# Mutating a nanobody against a Veillonellaceae DUF1659 protein

The target was a DUF1659 domain-containing protein from Veillonellaceae, possibly a single domain of it.

Target sequence: MAEKQVVSGKLQLTVSYTDENNKKKNRELSFAKVKAGATAAGLMTAAQALASLQEDDLEHVKETVQYEITA

Starting nanobody (VHH, 122 residues): QVQLQESGGGLVQAGGSLRLSCAASGNIRHIHNMGWYRQAPGKEREFVAGIFDKNFTLYADSVKGRFTISRDNAKNTVYLQMNSLKPEDTAVYYCAVAKVEGRRPTDKGPYWGQGTQVTVSS

The target site combined a helical face running from Gly42 to Leu53, strand residues Leu11, Phe31, Ala32 and Lys33, and loop residues Val34 and Ala38. Numbering is sequential along each chain and follows no antibody scheme.

Every structure and binding effect here was computed, not measured. Each mutant was built on, and compared with, the best design so far, called the incumbent.

## 1. Lys108Leu

Lys108Leu in the binder was expected to raise affinity for the target. Neither side chain made steady contact from this CDR3 position, so the contacts did not explain the gain. The mutant became the incumbent.

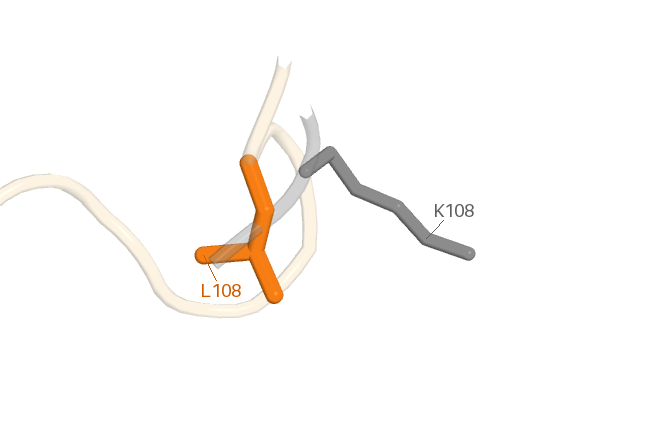
Lys108Leu, with no target residue near enough to draw; close-ups show the old side chain in gray, the new in orange and target residues in blue. These views use one predicted model apiece and draw its polar contacts as dashes; only those that persist from model to model count as bonds in the text.

## 2. Leu58Tyr+Lys99Tyr

With Leu58Tyr+Lys99Tyr, predicted association was strongly disfavored relative to the incumbent, and the binder could not be placed reliably. Leu58 in CDR2 had nestled against target Leu11, Phe31 and Lys33, while Lys99 in CDR3 only grazed target Ser52. Tyrosine may have crowded the strand patch, but the mutations were not separated.

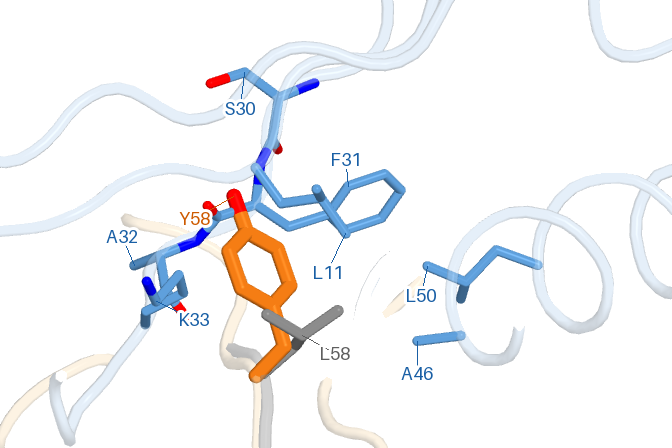
Leu58Tyr laid onto the earlier pose, near target Leu11, Phe31 and Lys33.

## 3. His32Thr

In the His32Thr mutant, the binder's modelled hold was weaker. Neither residue at this CDR1 position touched the target steadily, but framework Trp112 lost contact with target Leu53, suggesting an indirect effect.

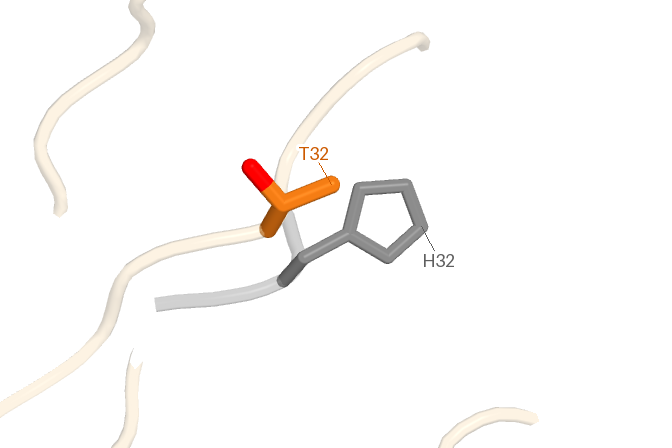
His32Thr, with no target residue close enough to be shown.

## 4. Phe56Leu

Predicted affinity after Phe56Leu stood above the incumbent's. In CDR2, phenylalanine had touched target Lys33, Ala38, Leu43 and Ala46. Leucine kept only Lys33 and Leu43, while binder Asp53 newly met target Gly42. A smaller hydrophobic side chain perhaps let the loop settle more comfortably. The mutation was carried forward.

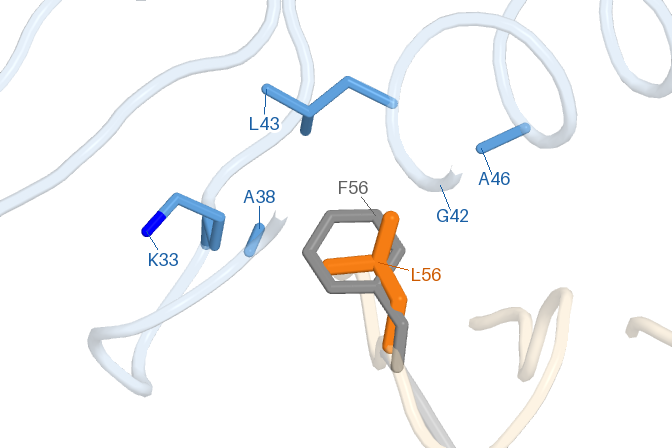
Phe56Leu beside target Lys33, Ala38, Gly42, Leu43 and Ala46.

## 5. Phe52Ile

Phe52Ile was computed to destabilize the complex greatly. Isoleucine in CDR2 still reached target Ala46, Ala49 and Leu50, but the pose shifted. Binder Leu56 and Asp53 lost their contacts, and gains elsewhere, including a hydrogen bond from binder Asn33 to target Ser52, did not compensate. The flat ring probably seated against the helix better than a branched chain could.

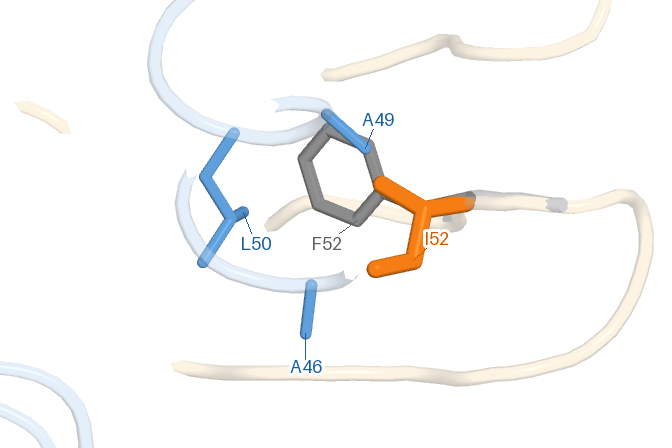
Phe52Ile with the old binder laid onto the new pose, near target Ala46, Ala49 and Leu50.

## 6. Asp53Thr+Thr57Tyr

Grafting Asp53Thr+Thr57Tyr onto the incumbent sharply loosened its predicted grip. In CDR2, Thr53 only skimmed target Gly42, where aspartate had rested. Thr57 had lightly brushed the target, whereas Tyr57 formed a backbone-to-backbone hydrogen bond with target Val34 and leaned on Lys35. Binder Asn33 and Phe52 both left target Ala49, so the new contacts may have come at the helix's expense.

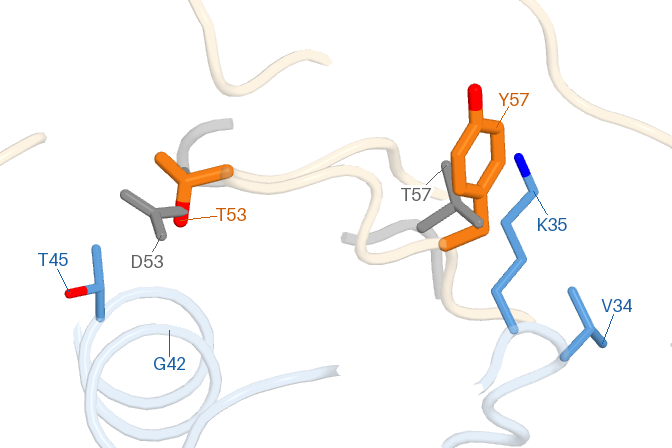
Asp53Thr+Thr57Tyr near target Val34, Lys35, Gly42 and Thr45.

## 7. Ala98Ile+Val100Thr

Ala98Ile+Val100Thr in CDR3 was expected to lower affinity. Isoleucine kept alanine's partners, target Ala49 and Leu53, and position 100 had no steady contact before or after. The added bulk found no new partner, though the contacts did not reveal which mutation was costly.

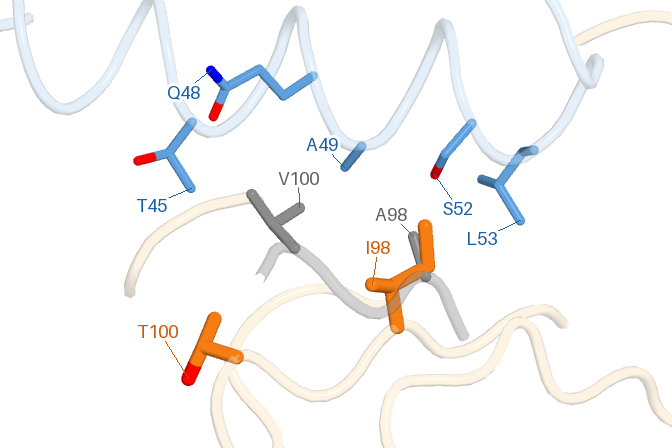
Ala98Ile+Val100Thr facing target Thr45, Gln48, Ala49, Ser52 and Leu53.

## 8. Phe52His

For the binder carrying Phe52His, computed association was heavily disfavored, and no dependable pose emerged. Histidine kept a ring but was smaller and more polar, probably a poor match for the nonpolar target Ala46, Ala49 and Leu50 that phenylalanine had covered.

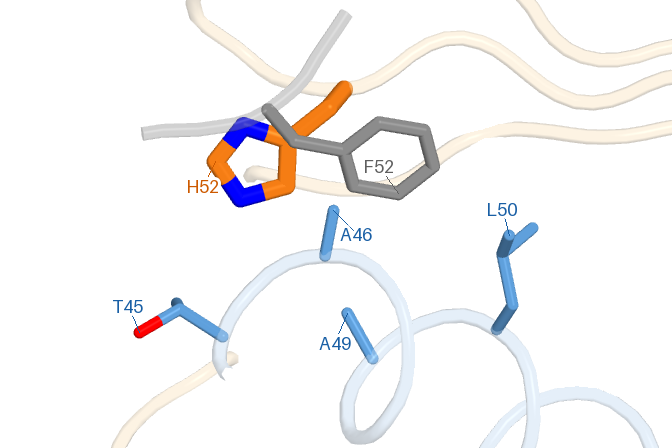
Phe52His near target Thr45, Ala46, Ala49 and Leu50.

## 9. Ala98Met+Pro110Thr

In the Ala98Met+Pro110Thr mutant, the predicted hold was weaker. Both CDR3 positions kept their partners: target Ala49 and Leu53 for Met98, and Leu53 for Thr110. Binder Leu108 reached target Ala49 as Asn33 and Phe52 left it, and binder Asp61 gained a hydrogen bond to target Ser30. Methionine's length may have displaced its neighbors, but it was not tested alone.

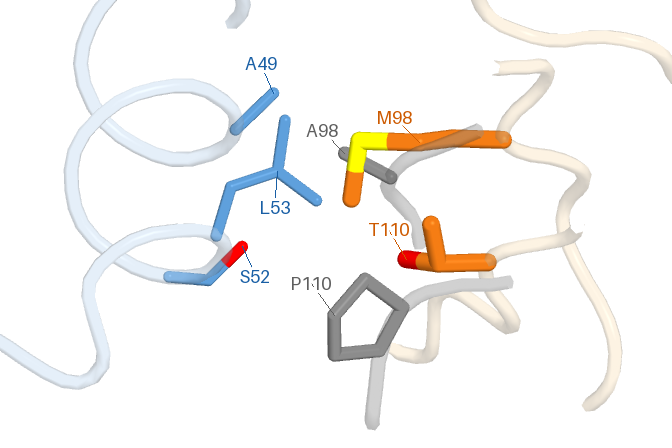
Ala98Met+Pro110Thr beside target Ala49, Ser52 and Leu53.

## 10. Ala98Gly

Modelled affinity after Ala98Gly fell far below the incumbent's. Without its methyl group, the position lost target Ala49 and Leu53, and binder Asn33, Asp53 and Trp112 also lost contacts. Glycine likely left a gap against the helix and made the base of CDR3 more flexible.

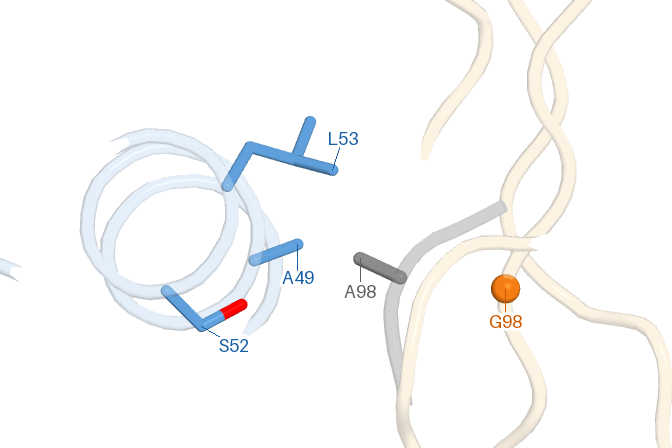
Ala98Gly opposite target Ala49, Ser52 and Leu53.

## 11. Ala98Leu

Ala98Leu was predicted to destabilize the complex severely. Leucine kept target Leu53 but lost Ala49, and binder Asp53 parted from target Gly42. With glycine and the larger replacements all faring worse, the space appeared to be sized for a methyl group.

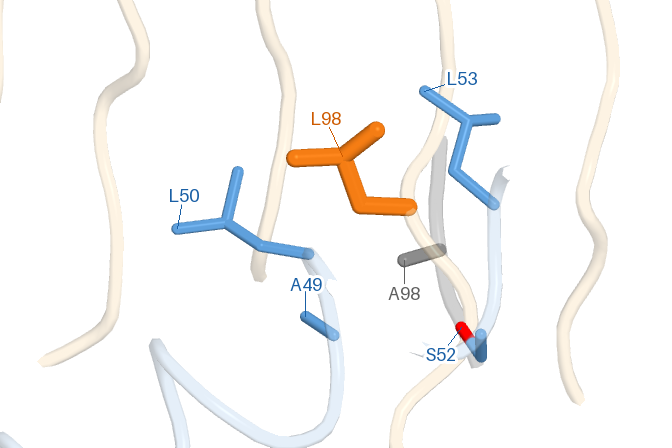
Ala98Leu near target Ala49, Leu50, Ser52 and Leu53.

## 12. Asn33Leu+Thr57Pro

Adding Asn33Leu+Thr57Pro greatly loosened the incumbent's modelled grip. In CDR1, leucine added target Leu53 to asparagine's contact with Ala49. Pro57 met target Lys35, which also gained a backbone hydrogen bond with binder Asn55. However, binder Leu56 lost target Leu43, and Leu58 lost target Leu11. Proline may have distorted CDR2, although this pairing could not assign the blame.

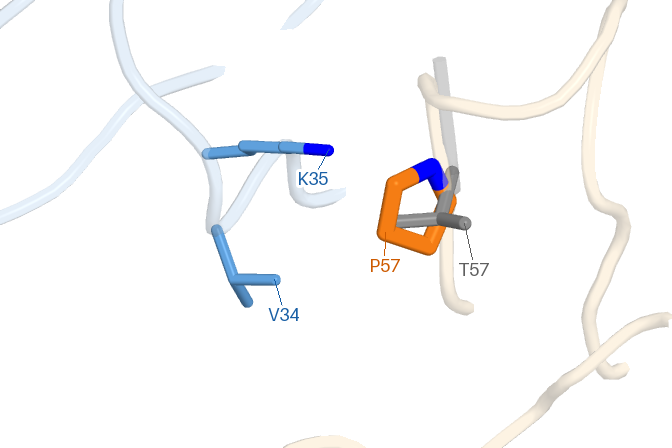
Thr57Pro beside target Val34 and Lys35.

## 13. Asn33Leu+Pro110Gly

Asn33Leu+Pro110Gly was expected to raise affinity. Where asparagine had touched only target Ala49, leucine spanned Ala49, Leu50 and Leu53, a nonpolar patch suited to its chemistry. Gly110 gave up proline's firm contact with target Leu53. Binder His32 gained target Thr45, while Phe52, Asp53 and Leu56 lost target Ala49, Gly42 and Leu43, respectively. Better hydrophobic burial was a plausible cause, but neither mutation was isolated. Both entered the incumbent.

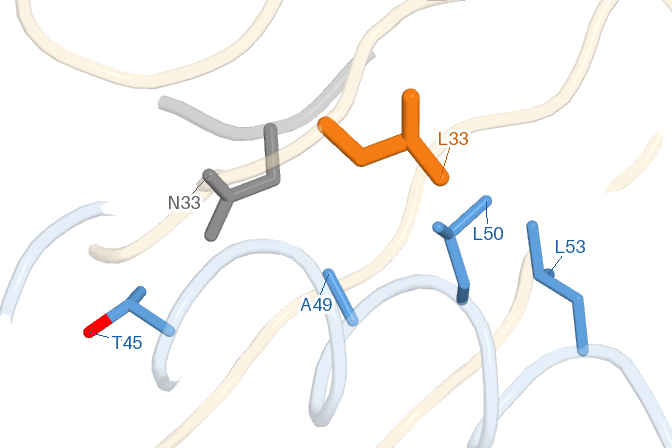
Asn33Leu against target Thr45, Ala49, Leu50 and Leu53.

## 14. Leu56Arg

With Leu56Arg, predicted association was strongly disfavored relative to the incumbent. Arginine traded leucine's contact with target Lys33 for Ala38, the pose moved, and binder Phe52 lost target Leu50. A long, positive side chain was presumably unwelcome beside a lysine and otherwise nonpolar neighbors.

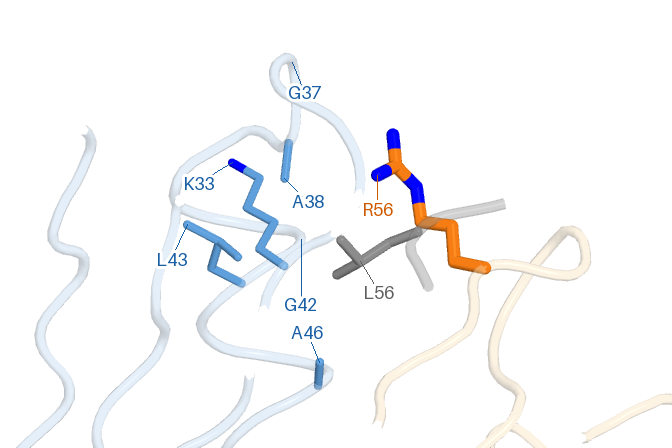
Leu56Arg among target Lys33, Ala38, Leu43 and Ala46.

## 15. Leu58Asp

In the Leu58Asp mutant, the computed hold was much weaker, and the binder's placement was uncertain. Leucine had covered target Leu11, Phe31 and Lys33. Burying a carboxylate against that largely greasy patch would probably cost more than pairing with the lysine could repay.

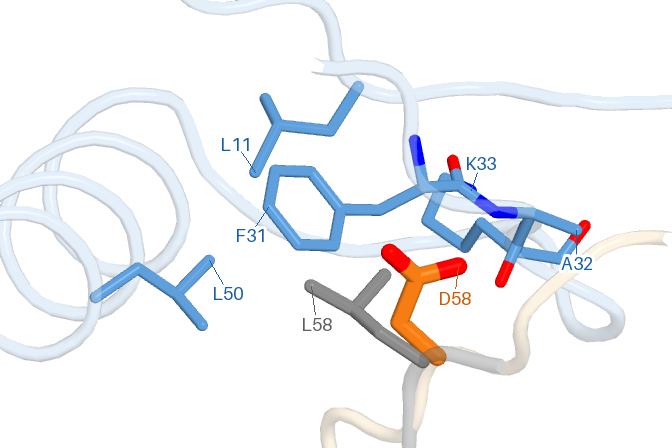
Leu58Asp laid onto the earlier pose, near target Leu11, Phe31 and Lys33.

## 16. Leu58His

Predicted affinity after Leu58His stood far below the incumbent's, again without a trustworthy pose. Like tyrosine and aspartate, histidine brought a polar group and a different shape to target Leu11 and Phe31. The patch seemed to prefer an aliphatic partner.

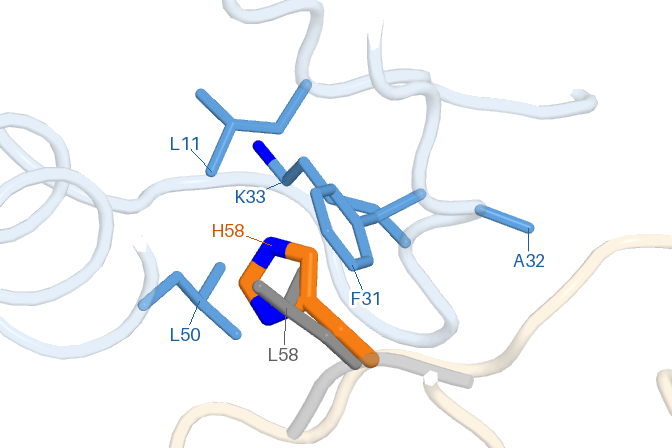
Leu58His near target Leu11, Phe31, Ala32, Lys33 and Leu50.

## 17. Thr57Pro

Thr57Pro alone was computed to destabilize the complex. Threonine had brushed target Ala32, Lys33 and Val34, while proline rested on Lys35. Binder Asn55 gained a backbone hydrogen bond to that lysine, Asp61 formed a salt bridge with target Lys10, and Phe52 regained target Ala49. Yet binder Leu58 lost target Leu11, as in mutant 12, suggesting that proline's constrained backbone pulled its neighbor off an important contact.

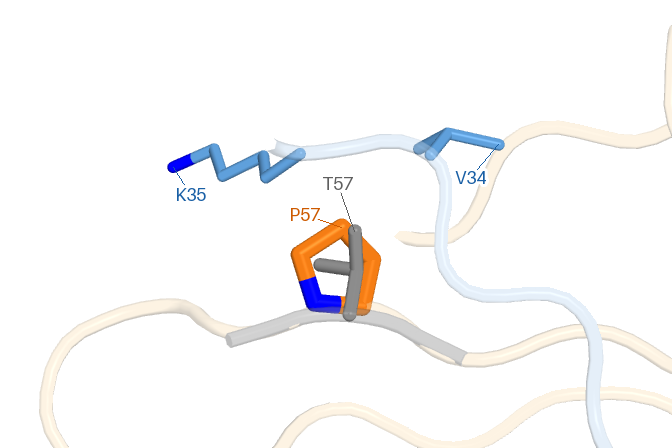
Thr57Pro next to target Val34 and Lys35.

## 18. Leu33Phe

Grafting Leu33Phe onto the incumbent loosened its predicted grip. Phenylalanine retained target Leu53 but lost Ala49 and Leu50. Both side chains were hydrophobic, so shape was the likely issue, with the ring unable to settle where leucine had.

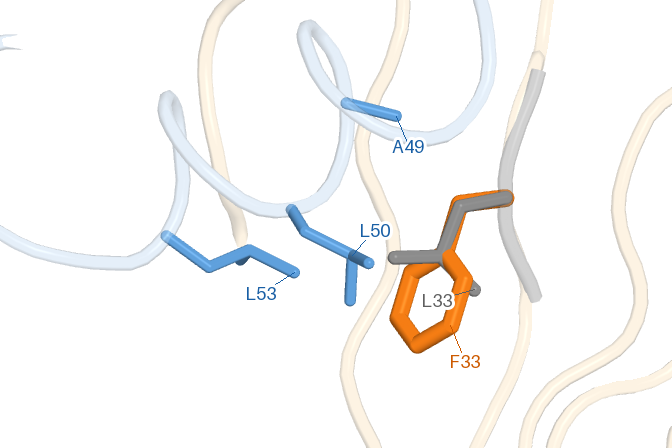
Leu33Phe facing target Ala49, Leu50 and Leu53.

## 19. Tyr59Arg+Ala96Asp

Tyr59Arg+Ala96Asp was expected to lower affinity drastically, and the mutant yielded no reliable pose. Tyr59 in CDR2 had made a backbone-to-backbone hydrogen bond with target Ala32 and lain against Val34, while Ala96 at the foot of CDR3 grazed target Leu53. Each mutation put a charge beside nonpolar target residues, and either could have been responsible.

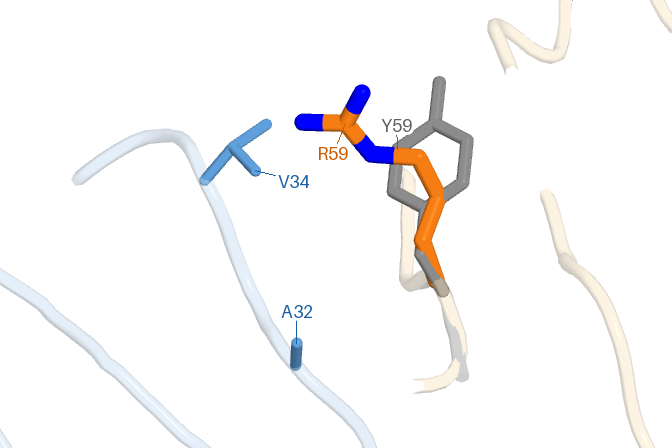
Tyr59Arg laid onto the earlier pose, near target Ala32 and Val34.

## The best design and what the target favored

The best design was mutant 13, carrying Asn33Leu+Phe56Leu+Lys108Leu+Pro110Gly. It was predicted to bind far better than the starting nanobody, with a confidently modelled interface in which Leu108 touched target Ser52.

Final sequence: QVQLQESGGGLVQAGGSLRLSCAASGNIRHIHLMGWYRQAPGKEREFVAGIFDKNLTLYADSVKGRFTISRDNAKNTVYLQMNSLKPEDTAVYYCAVAKVEGRRPTDLGGYWGQGTQVTVSS

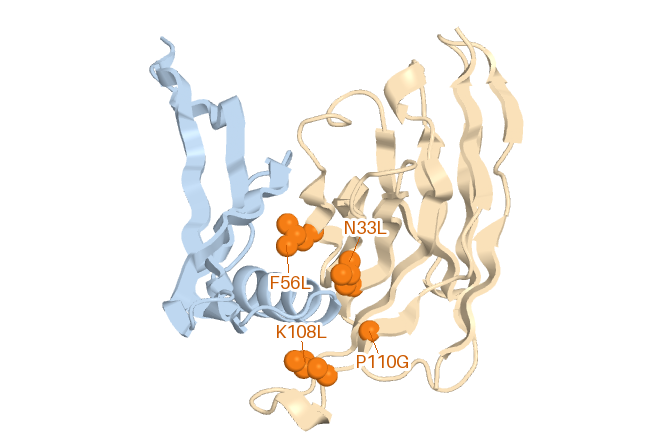
The final complex, with the target in pale blue, the binder in pale orange and side chains that differ from the start as orange spheres.

The predictions favored closely fitted hydrophobic side chains on two target surfaces. On the helix, around target Ala46, Ala49, Leu50 and Leu53, they favored phenylalanine at binder position 52, alanine at 98, and leucine at 33, which arrived together with Gly110. Framework Tyr37, Phe47 and Trp112 completed that cover but were never varied.

On the strands, they favored binder Leu58 against target Leu11, Phe31 and Lys33, with leucine preferred to phenylalanine or arginine at 56. Binder Tyr59 supplied the backbone hydrogen bond to target Ala32. Leu108 and His32 also outperformed their alternatives, for reasons the contacts left unclear.

The predictions argued against polar or charged replacements at binder positions 52, 56 and 58, isoleucine at 52, proline at 57, phenylalanine at 33, and anything larger or smaller than alanine at 98. New hydrogen bonds and salt bridges did not rescue mutants that disturbed the hydrophobic fit.